Designing a nanobody against TsaE

The target is TsaE from Bacteroidota, the ATPase subunit of the tRNA threonylcarbamoyltransferase complex.

Target sequence: MNFRAPDLPAMEEVAKQLIDLLPDDGIIVVEGEMGAGKTTLITQLCAALGVEDKVSSPTFSLVNEYRTSDDDLIFHFDLYRLEDPEEALDFGIEEYFDQGARCFIEWADRLGSYLPETHYVISIEDQEGTRSITFTKNQ

Starting nanobody, numbered sequentially rather than by an antibody scheme: QVQLVESGGGLVQPGGRLRLSCAASGFTFSKFNMQWYRQSPGTERELVAAISRSGGRTDYGDSVKGRFTISRDNAKTTVYLEMNSLKPEDTATYYCSAHYVAKQYWGRGTQVTVSS

Structure prediction before any mutation:
Amino acid sequence: MNFRAPDLPAMEEVAKQLIDLLPDDGIIVVEGEMGAGKTTLITQLCAALGVEDKVSSPTFSLVNEYRTSDDDLIFHFDLYRLEDPEEALDFGIEEYFDQGARCFIEWADRLGSYLPETHYVISIEDQEGTRSITFTKNQ
Amino acid sequence: QVQLVESGGGLVQPGGRLRLSCAASGFTFSKFNMQWYRQSPGTERELVAAISRSGGRTDYGDSVKGRFTISRDNAKTTVYLEMNSLKPEDTATYYCSAHYVAKQYWGRGTQVTVSS
Repeated sequence: MNFRAPDLPAMEEVAKQLIDLLPDDGIIVVEGEMGAGKTTLITQLCAALGVEDKVSSPTFSLVNEYRTSDDDLIFHFDLYRLEDPEEALDFGIEEYFDQGARCFIEWADRLGSYLPETHYVISIEDQEGTRSITFTKNQ
Repeated sequence: QVQLVESGGGLVQPGGRLRLSCAASGFTFSKFNMQWYRQSPGTERELVAAISRSGGRTDYGDSVKGRFTISRDNAKTTVYLEMNSLKPEDTATYYCSAHYVAKQYWGRGTQVTVSS
């Protein structure tokens, strides 16, 4: 499925539509080049789920944890600083995946084979100021 | 009963050093990532340093990088913070924290005062 967002209000509407397509839990990879709008989109997705916390890219701790208005957990990973996939295992990333929560992952390619095979992909591209957003399920 | 007990705080002159310890009990220490936070009155808690389960990854806030060293001894269920070249802006209550997916335990804190 494909979406276009020429501005922030349009991206907010795309995020609401994506939430209707996503399951209540699971692994959601958010991919795109640096500056494409990955963290902005995750902020909008979290807002649509009723997160009131300030959503930002995780610090050097690799993960932020949020609560929705329904008291559900969301895990937001930014793996940009991950140098070796085995550091993620030492951090305990598999336990996060096992919680039955939504996991939004930026830079998930850094996980290599430790990324679960069953996941969703949201791709965001900047096309001359308009964001092109695609949604797929990975097998 | 989960406990995290910090010790080693105190009053020190600028340029001095301190070593904080945090003794843990009541949970499987080796499964938890460990952190040190600090907080001054009227501010939010600030993540200072973090260490992975095995100690294979350590990370530091920009204001303390190069001066502070986090370490852990899983056999003694203890995490440490070696603080060198202390500055007045390092004055804060330091909290030990243990984190394992959605579970976070906190110590009561130990006061560090760097007096100029």

All structures and effects on binding described here come from prediction, so they are plausible estimates rather than measurements.

The nanobody's Tyr100, in CDR3, rests against the target's Glu95. What does Tyr100Arg do? It is predicted to stabilize the complex. Arginine keeps the packing and adds a salt bridge to Glu95, while the nanobody's Arg53 gains one to Glu94. Positive charge appears to suit this acidic helix, and the variant becomes the incumbent, the best design so far.

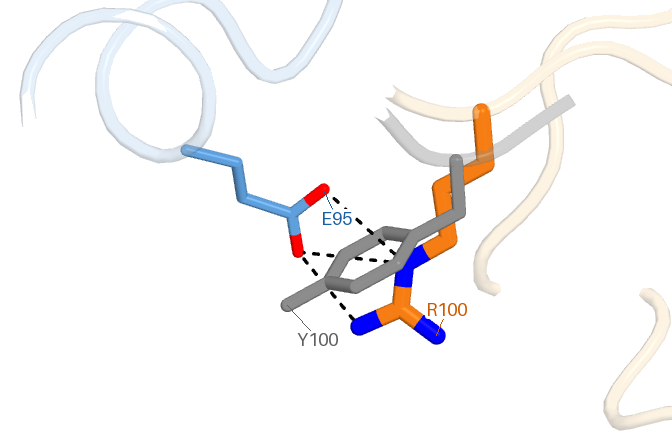
Tyr100Arg beside Glu95, with the old side chain in gray, the new one in orange and the target in blue. Here and below, any dashes link polar atoms that lie close in one sampled model; the text goes by what most predictions agree on, which may be fewer bonds.

In CDR2, Ser52 packs against the target's Asp90 and hydrogen bonds to it. How does Ser52Pro fare? Predicted stability is about the same, so the incumbent stays. Proline still touches Asp90, but its position and several loop neighbors lose hydrogen bonds to that residue. New packing, including the nanobody's Arg53 against the target's Gly92, may compensate.

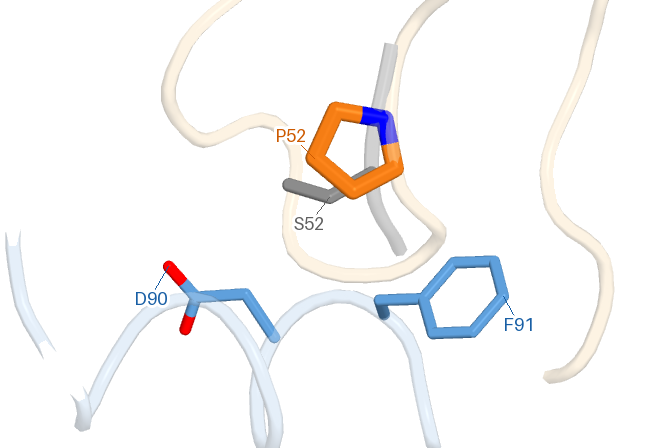
Ser52Pro with the target's Asp90 and Phe91.

Gly55, also in CDR2, only grazes the target's Asp90. What follows from Gly55Tyr? The model predicts a severely destabilized complex and finds no reliable binding arrangement. The turn may lack room for a ring, or may need a backbone shape that glycine adopts easily. Gly55 is kept.

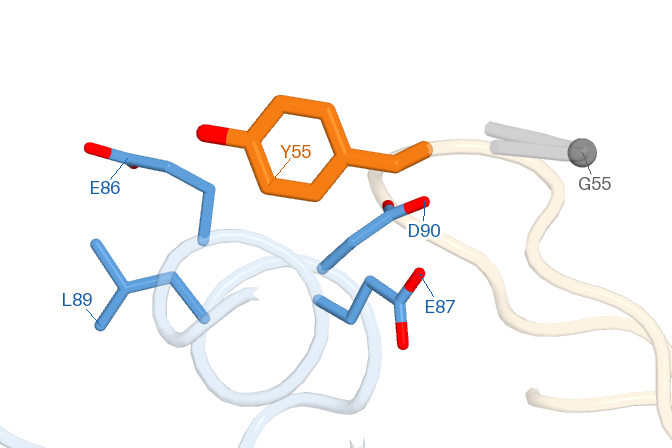
Gly55Tyr overlaid on the earlier pose, near the target's Glu86, Glu87, Leu89 and Asp90.

Ser54 of CDR2 hydrogen bonds to the target's Asp90 through both backbone and side chain. What is the effect of Ser54His? The complex is predicted to be about as stable as before, and the replacement is not adopted. The side-chain bond goes, but the backbone bond remains and neighboring Gly55 adds its own. The main chain seems to matter more here than the hydroxyl.

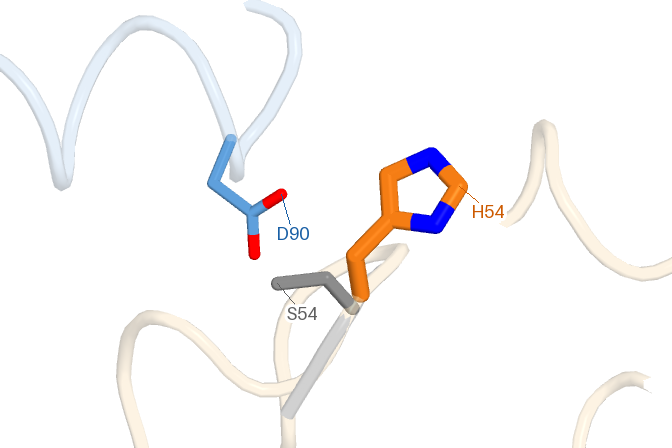
Ser54His next to the target's Asp90.

Val101 in CDR3 nestles among the target's Phe75, Glu95, Tyr96 and Gln99. What happens with Val101Arg? It is predicted to destabilize the complex greatly, leaving the nanobody without a dependable placement. Despite the nearby glutamate, this partly aromatic site probably suits a compact nonpolar group better than a long charged one. Valine stays.

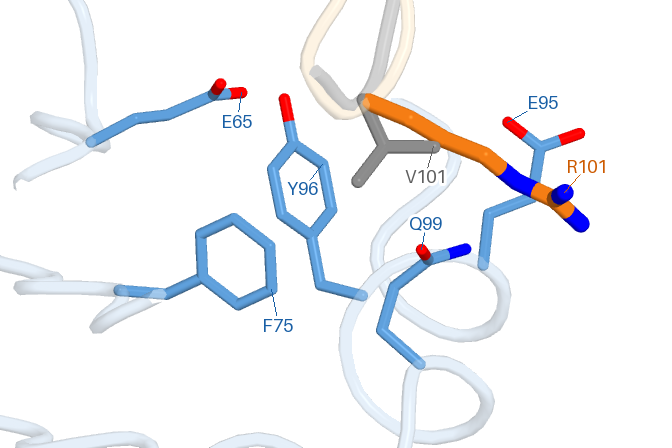
Val101Arg overlaid on the earlier pose, among the target's Glu65, Phe75, Glu95, Tyr96 and Gln99.

Next along CDR3, Ala102 makes a backbone hydrogen bond to the target's Glu65. Where does Ala102Ile leave the design? Predicted stability is essentially unchanged, and alanine is retained. Isoleucine reaches the target's Leu73 and Phe75, but the bonds from positions 102 and 99 to Glu65 disappear, as does the Arg53 salt bridge to Glu94. The hydrophobic gain and polar losses plausibly cancel.

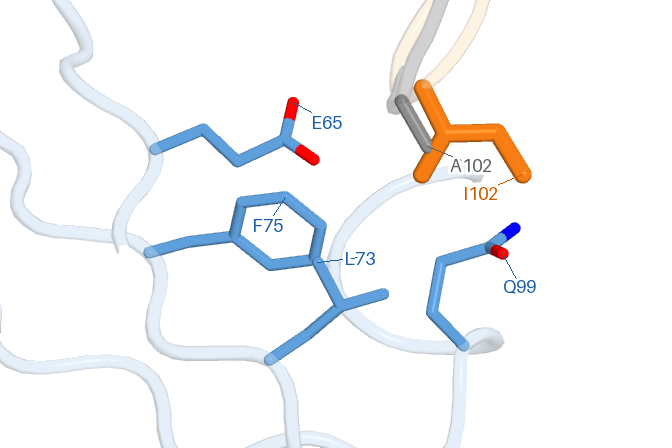
Ala102Ile with the target's Glu65, Leu73, Phe75 and Gln99.

The nanobody's Arg53, in CDR2, hydrogen bonds to the target backbone at Leu89 and Asp90 and forms salt bridges with Glu94 and Glu95. What does Arg53Asp bring? A large destabilization is predicted, with no trustworthy pose. Aspartate cannot make those salt bridges and is likely repelled by the acidic surface, so the incumbent stands.

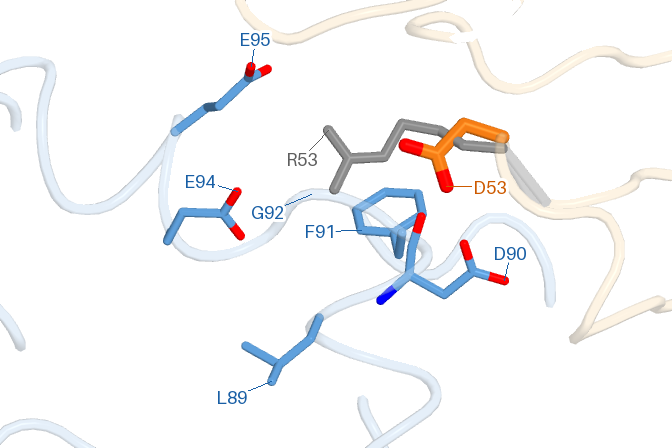
Arg53Asp overlaid on the earlier pose, facing the target's Leu89, Asp90, Phe91, Gly92, Glu94 and Glu95.

What comes of combining Ser52His, His99Val, Arg100Lys and Ala102Lys? In the incumbent, Ser52 bonds to the target's Asp90, His99 and the Ala102 backbone bond to Glu65, and Arg100 pairs with Glu95. Together the replacements are predicted to destabilize the complex sharply, and they are discarded. No convincing pose emerges. Losing the His99 bond or crowding the loops could contribute, but no single replacement can be blamed.

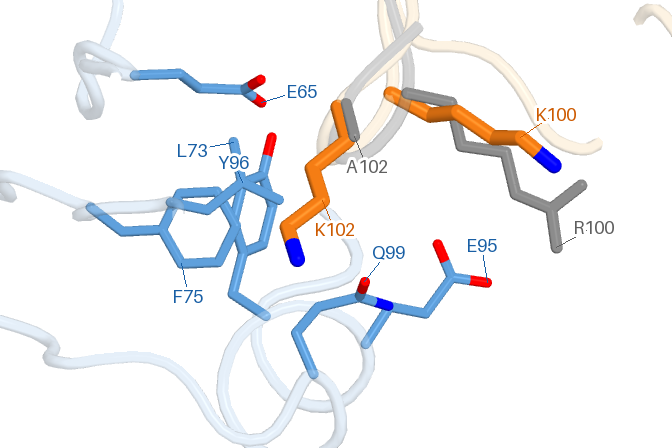
Arg100Lys and Ala102Lys overlaid on the earlier pose, near the target's Glu65, Leu73, Phe75, Glu95, Tyr96 and Gln99.

How does the set Asn33Phe, Ser52Tyr, Arg57His and Val101Asn perform? Asn33 in CDR1 touches the target's Phe91 and bonds to its backbone, and Ser52 holds Asp90. Arg57 in CDR2 lies against Leu62, bonds to the Arg81 backbone and pairs with Glu87, while Val101 sits by Phe75 and Tyr96. The predicted complex is far less stable, so the incumbent remains. With no settled pose, the cause is uncertain: the new rings may crowd the interface, and asparagine may be too polar for the valine site.

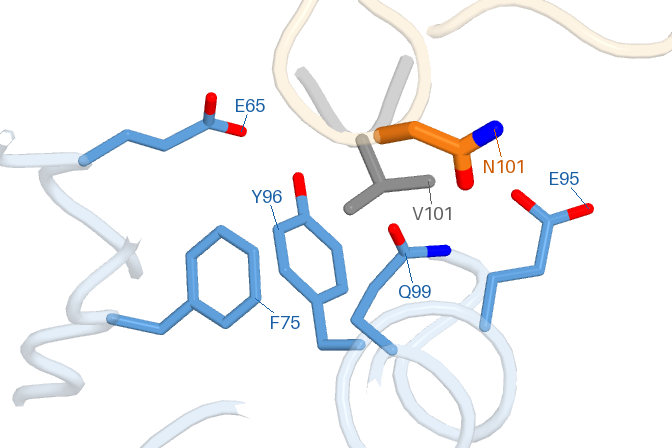
Val101Asn overlaid on the earlier pose, among the target's Glu65, Phe75, Glu95, Tyr96 and Gln99.

What about Asn33Asp alone, at the CDR1 position that packs against the target's Phe91 and bonds to its backbone? This step is predicted to destabilize the complex heavily and is dropped. The model cannot place the nanobody reliably. Although the shape hardly changes, a negative charge is probably costly against an aromatic ring and close to the target's Asp90.

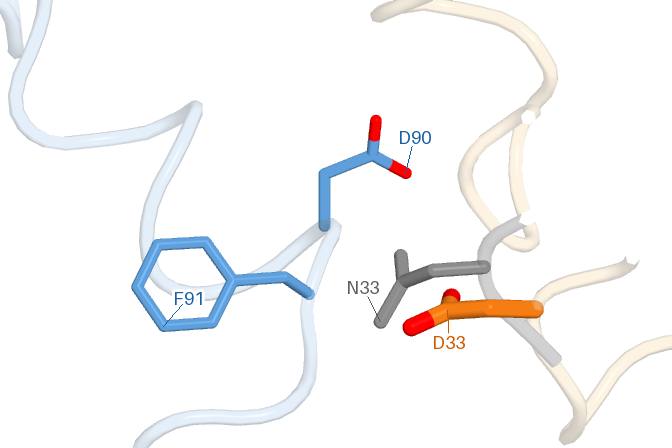
Asn33Asp beside the target's Asp90 and Phe91.

Gly56 in CDR2 hydrogen bonds to the target's Asp90 through its backbone. What does Gly56Leu change? The prediction is a more stable complex, and this variant takes over as incumbent. Leucine preserves the bond and also packs against Asp90, suggesting that there is room here to add contact without disturbing the loop.

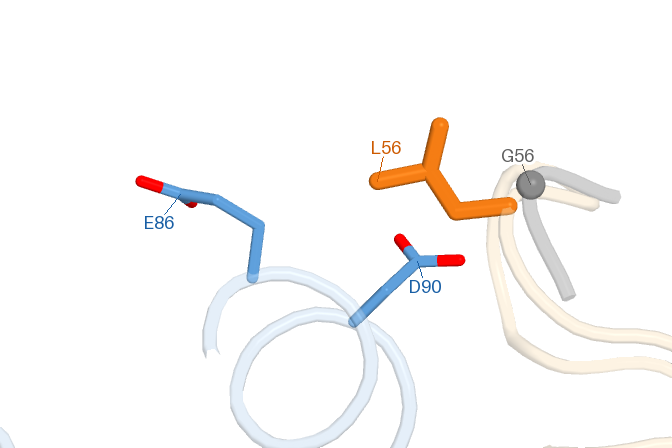
Gly56Leu with the target's Glu86 and Asp90.

Thr58 of CDR2 has no consistent contact with the target. Does Thr58Ile matter? It is predicted to destabilize the complex and is set aside. Isoleucine makes no consistent contact either, but the nanobody's framework residue Leu47 loses touch with the target's Ser61, and Arg53 loses its backbone bond to Asp90. Any effect seems indirect, perhaps a shift of the loop.

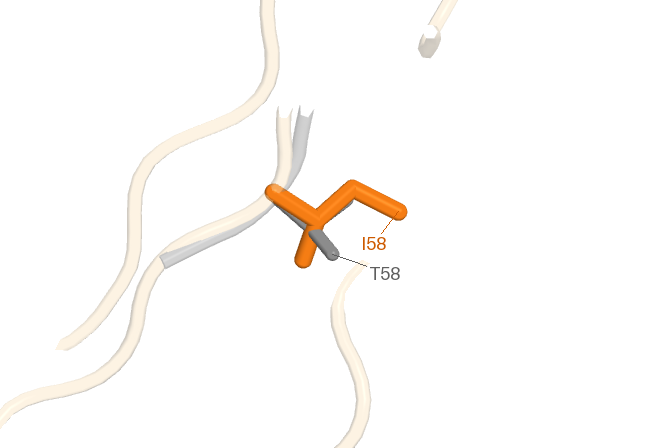
Thr58Ile, with no target residue close enough to draw.

Arg100 in CDR3 forms a salt bridge with the target's Glu95. What results from Arg100Gln? Strong destabilization is predicted, so arginine stays. Glutamine scarcely reaches Glu95, and the nanobody's Leu47 loses its contact with Ser61. Since arginine also outperforms tyrosine here, charge pairing is the likely advantage.

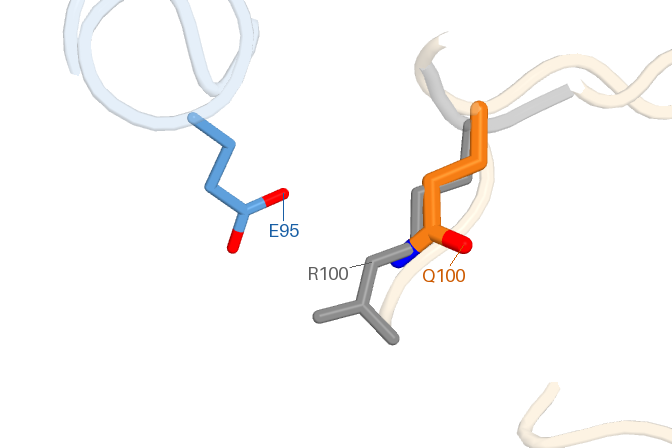
Arg100Gln opposite the target's Glu95.

What do Asn33Ile, Ser54Lys, Arg57Leu and Thr58Ile do together? Beforehand, Asn33 contacts the target's Phe91, Ser54 bonds to Asp90, and Thr58 has no steady partner. Arg57 touches Leu62 and Leu82, bonds to the Arg81 backbone and pairs with Glu87. The combination is predicted to stabilize the complex and becomes the incumbent.

Ile33 now packs against the target's Phe60 and Phe91, and Leu57 against both rings as well as Leu62 and Glu87. Lys54 keeps the backbone bond to Asp90 and lies against it, while Ile58 just brushes Phe60. The nanobody's Ala50 and Ser52 also meet Phe60, as Leu47 loses it. A hydrophobic cluster seems to outweigh the lost polar bonds, though no replacement can be credited individually, and Thr58Ile is unfavorable on its own.

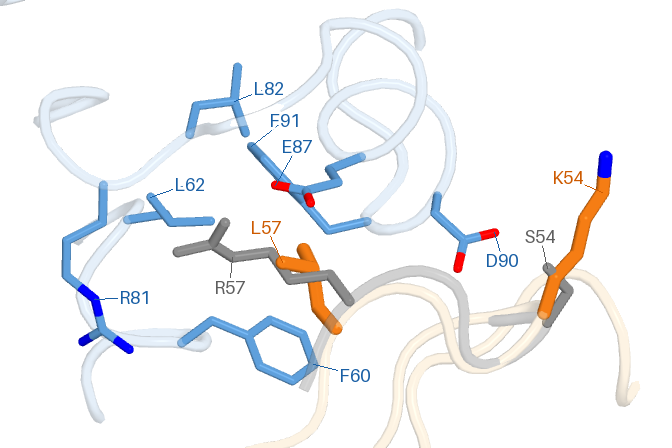
Arg57Leu and Ser54Lys near the target's Phe60, Leu62, Arg81, Leu82, Glu87, Asp90 and Phe91.

What is the result of Ser52Asp, Gly55Asn, Arg100Leu and Gln104Lys? Ser52 touches the target's Phe60 and bonds to Asp90, as does the Gly55 backbone with Asp90. Arg100 pairs with Glu95, and Gln104 in CDR3 lightly touches Ser56. The set is predicted to destabilize the complex markedly and is not kept. No credible pose appears. An acid facing Asp90 and the loss of the Glu95 salt bridge are reasonable suspects, but their effects cannot be separated.

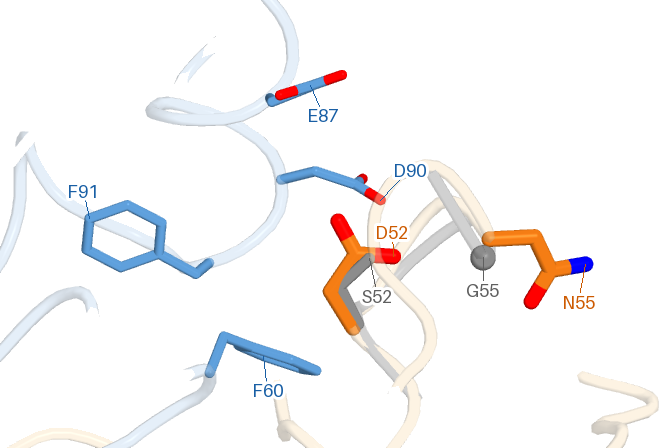
Ser52Asp and Gly55Asn overlaid on the earlier pose, near the target's Phe60, Glu87, Asp90 and Phe91.

The best design overall carries Asn33Ile, Ser54Lys, Gly56Leu, Arg57Leu, Thr58Ile and Tyr100Arg. Its complex is predicted to be far more stable than the starting one, with a confidently modelled interface.

Final sequence: QVQLVESGGGLVQPGGRLRLSCAASGFTFSKFIMQWYRQSPGTERELVAAISRKGLLIDYGDSVKGRFTISRDNAKTTVYLEMNSLKPEDTATYYCSAHRVAKQYWGRGTQVTVSS

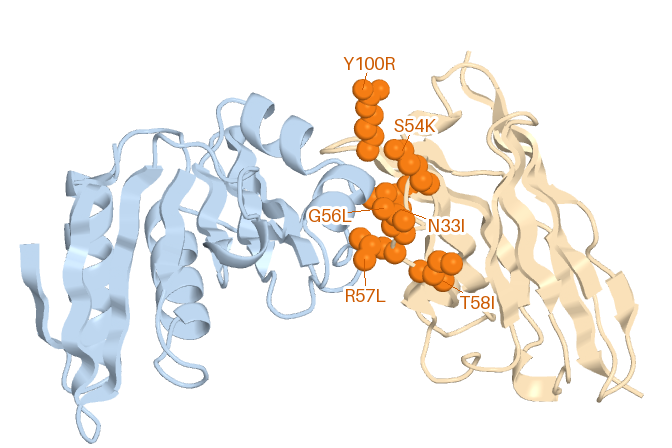
The whole final complex, with the target in pale blue, the nanobody in pale orange and the side chains that differ from the start as orange spheres.

Against this target, the predictions favor arginines at nanobody positions 53 and 100, facing the acidic Glu94 and Glu95. They favor a CDR2 turn that offers backbone hydrogen bonds to the target's Asp90, with glycine at 55 and leucine at 56, while position 54 accepts several side chains. Aliphatic residues at 33 and 57 appear to suit the target's Phe60, Leu62 and Phe91, though that evidence comes from a combined step. In CDR3, compact Val101 fits against the target's Phe75 and Tyr96, while His99 and the Ala102 backbone hold Glu65.

The predictions argue against acidic residues at nanobody positions 33 and 53, against a bulky ring at 55 or a long charged side chain at 101, and against giving up the positive charge at 100. Extra hydrophobic contact is not automatically a predicted gain when it costs existing polar bonds.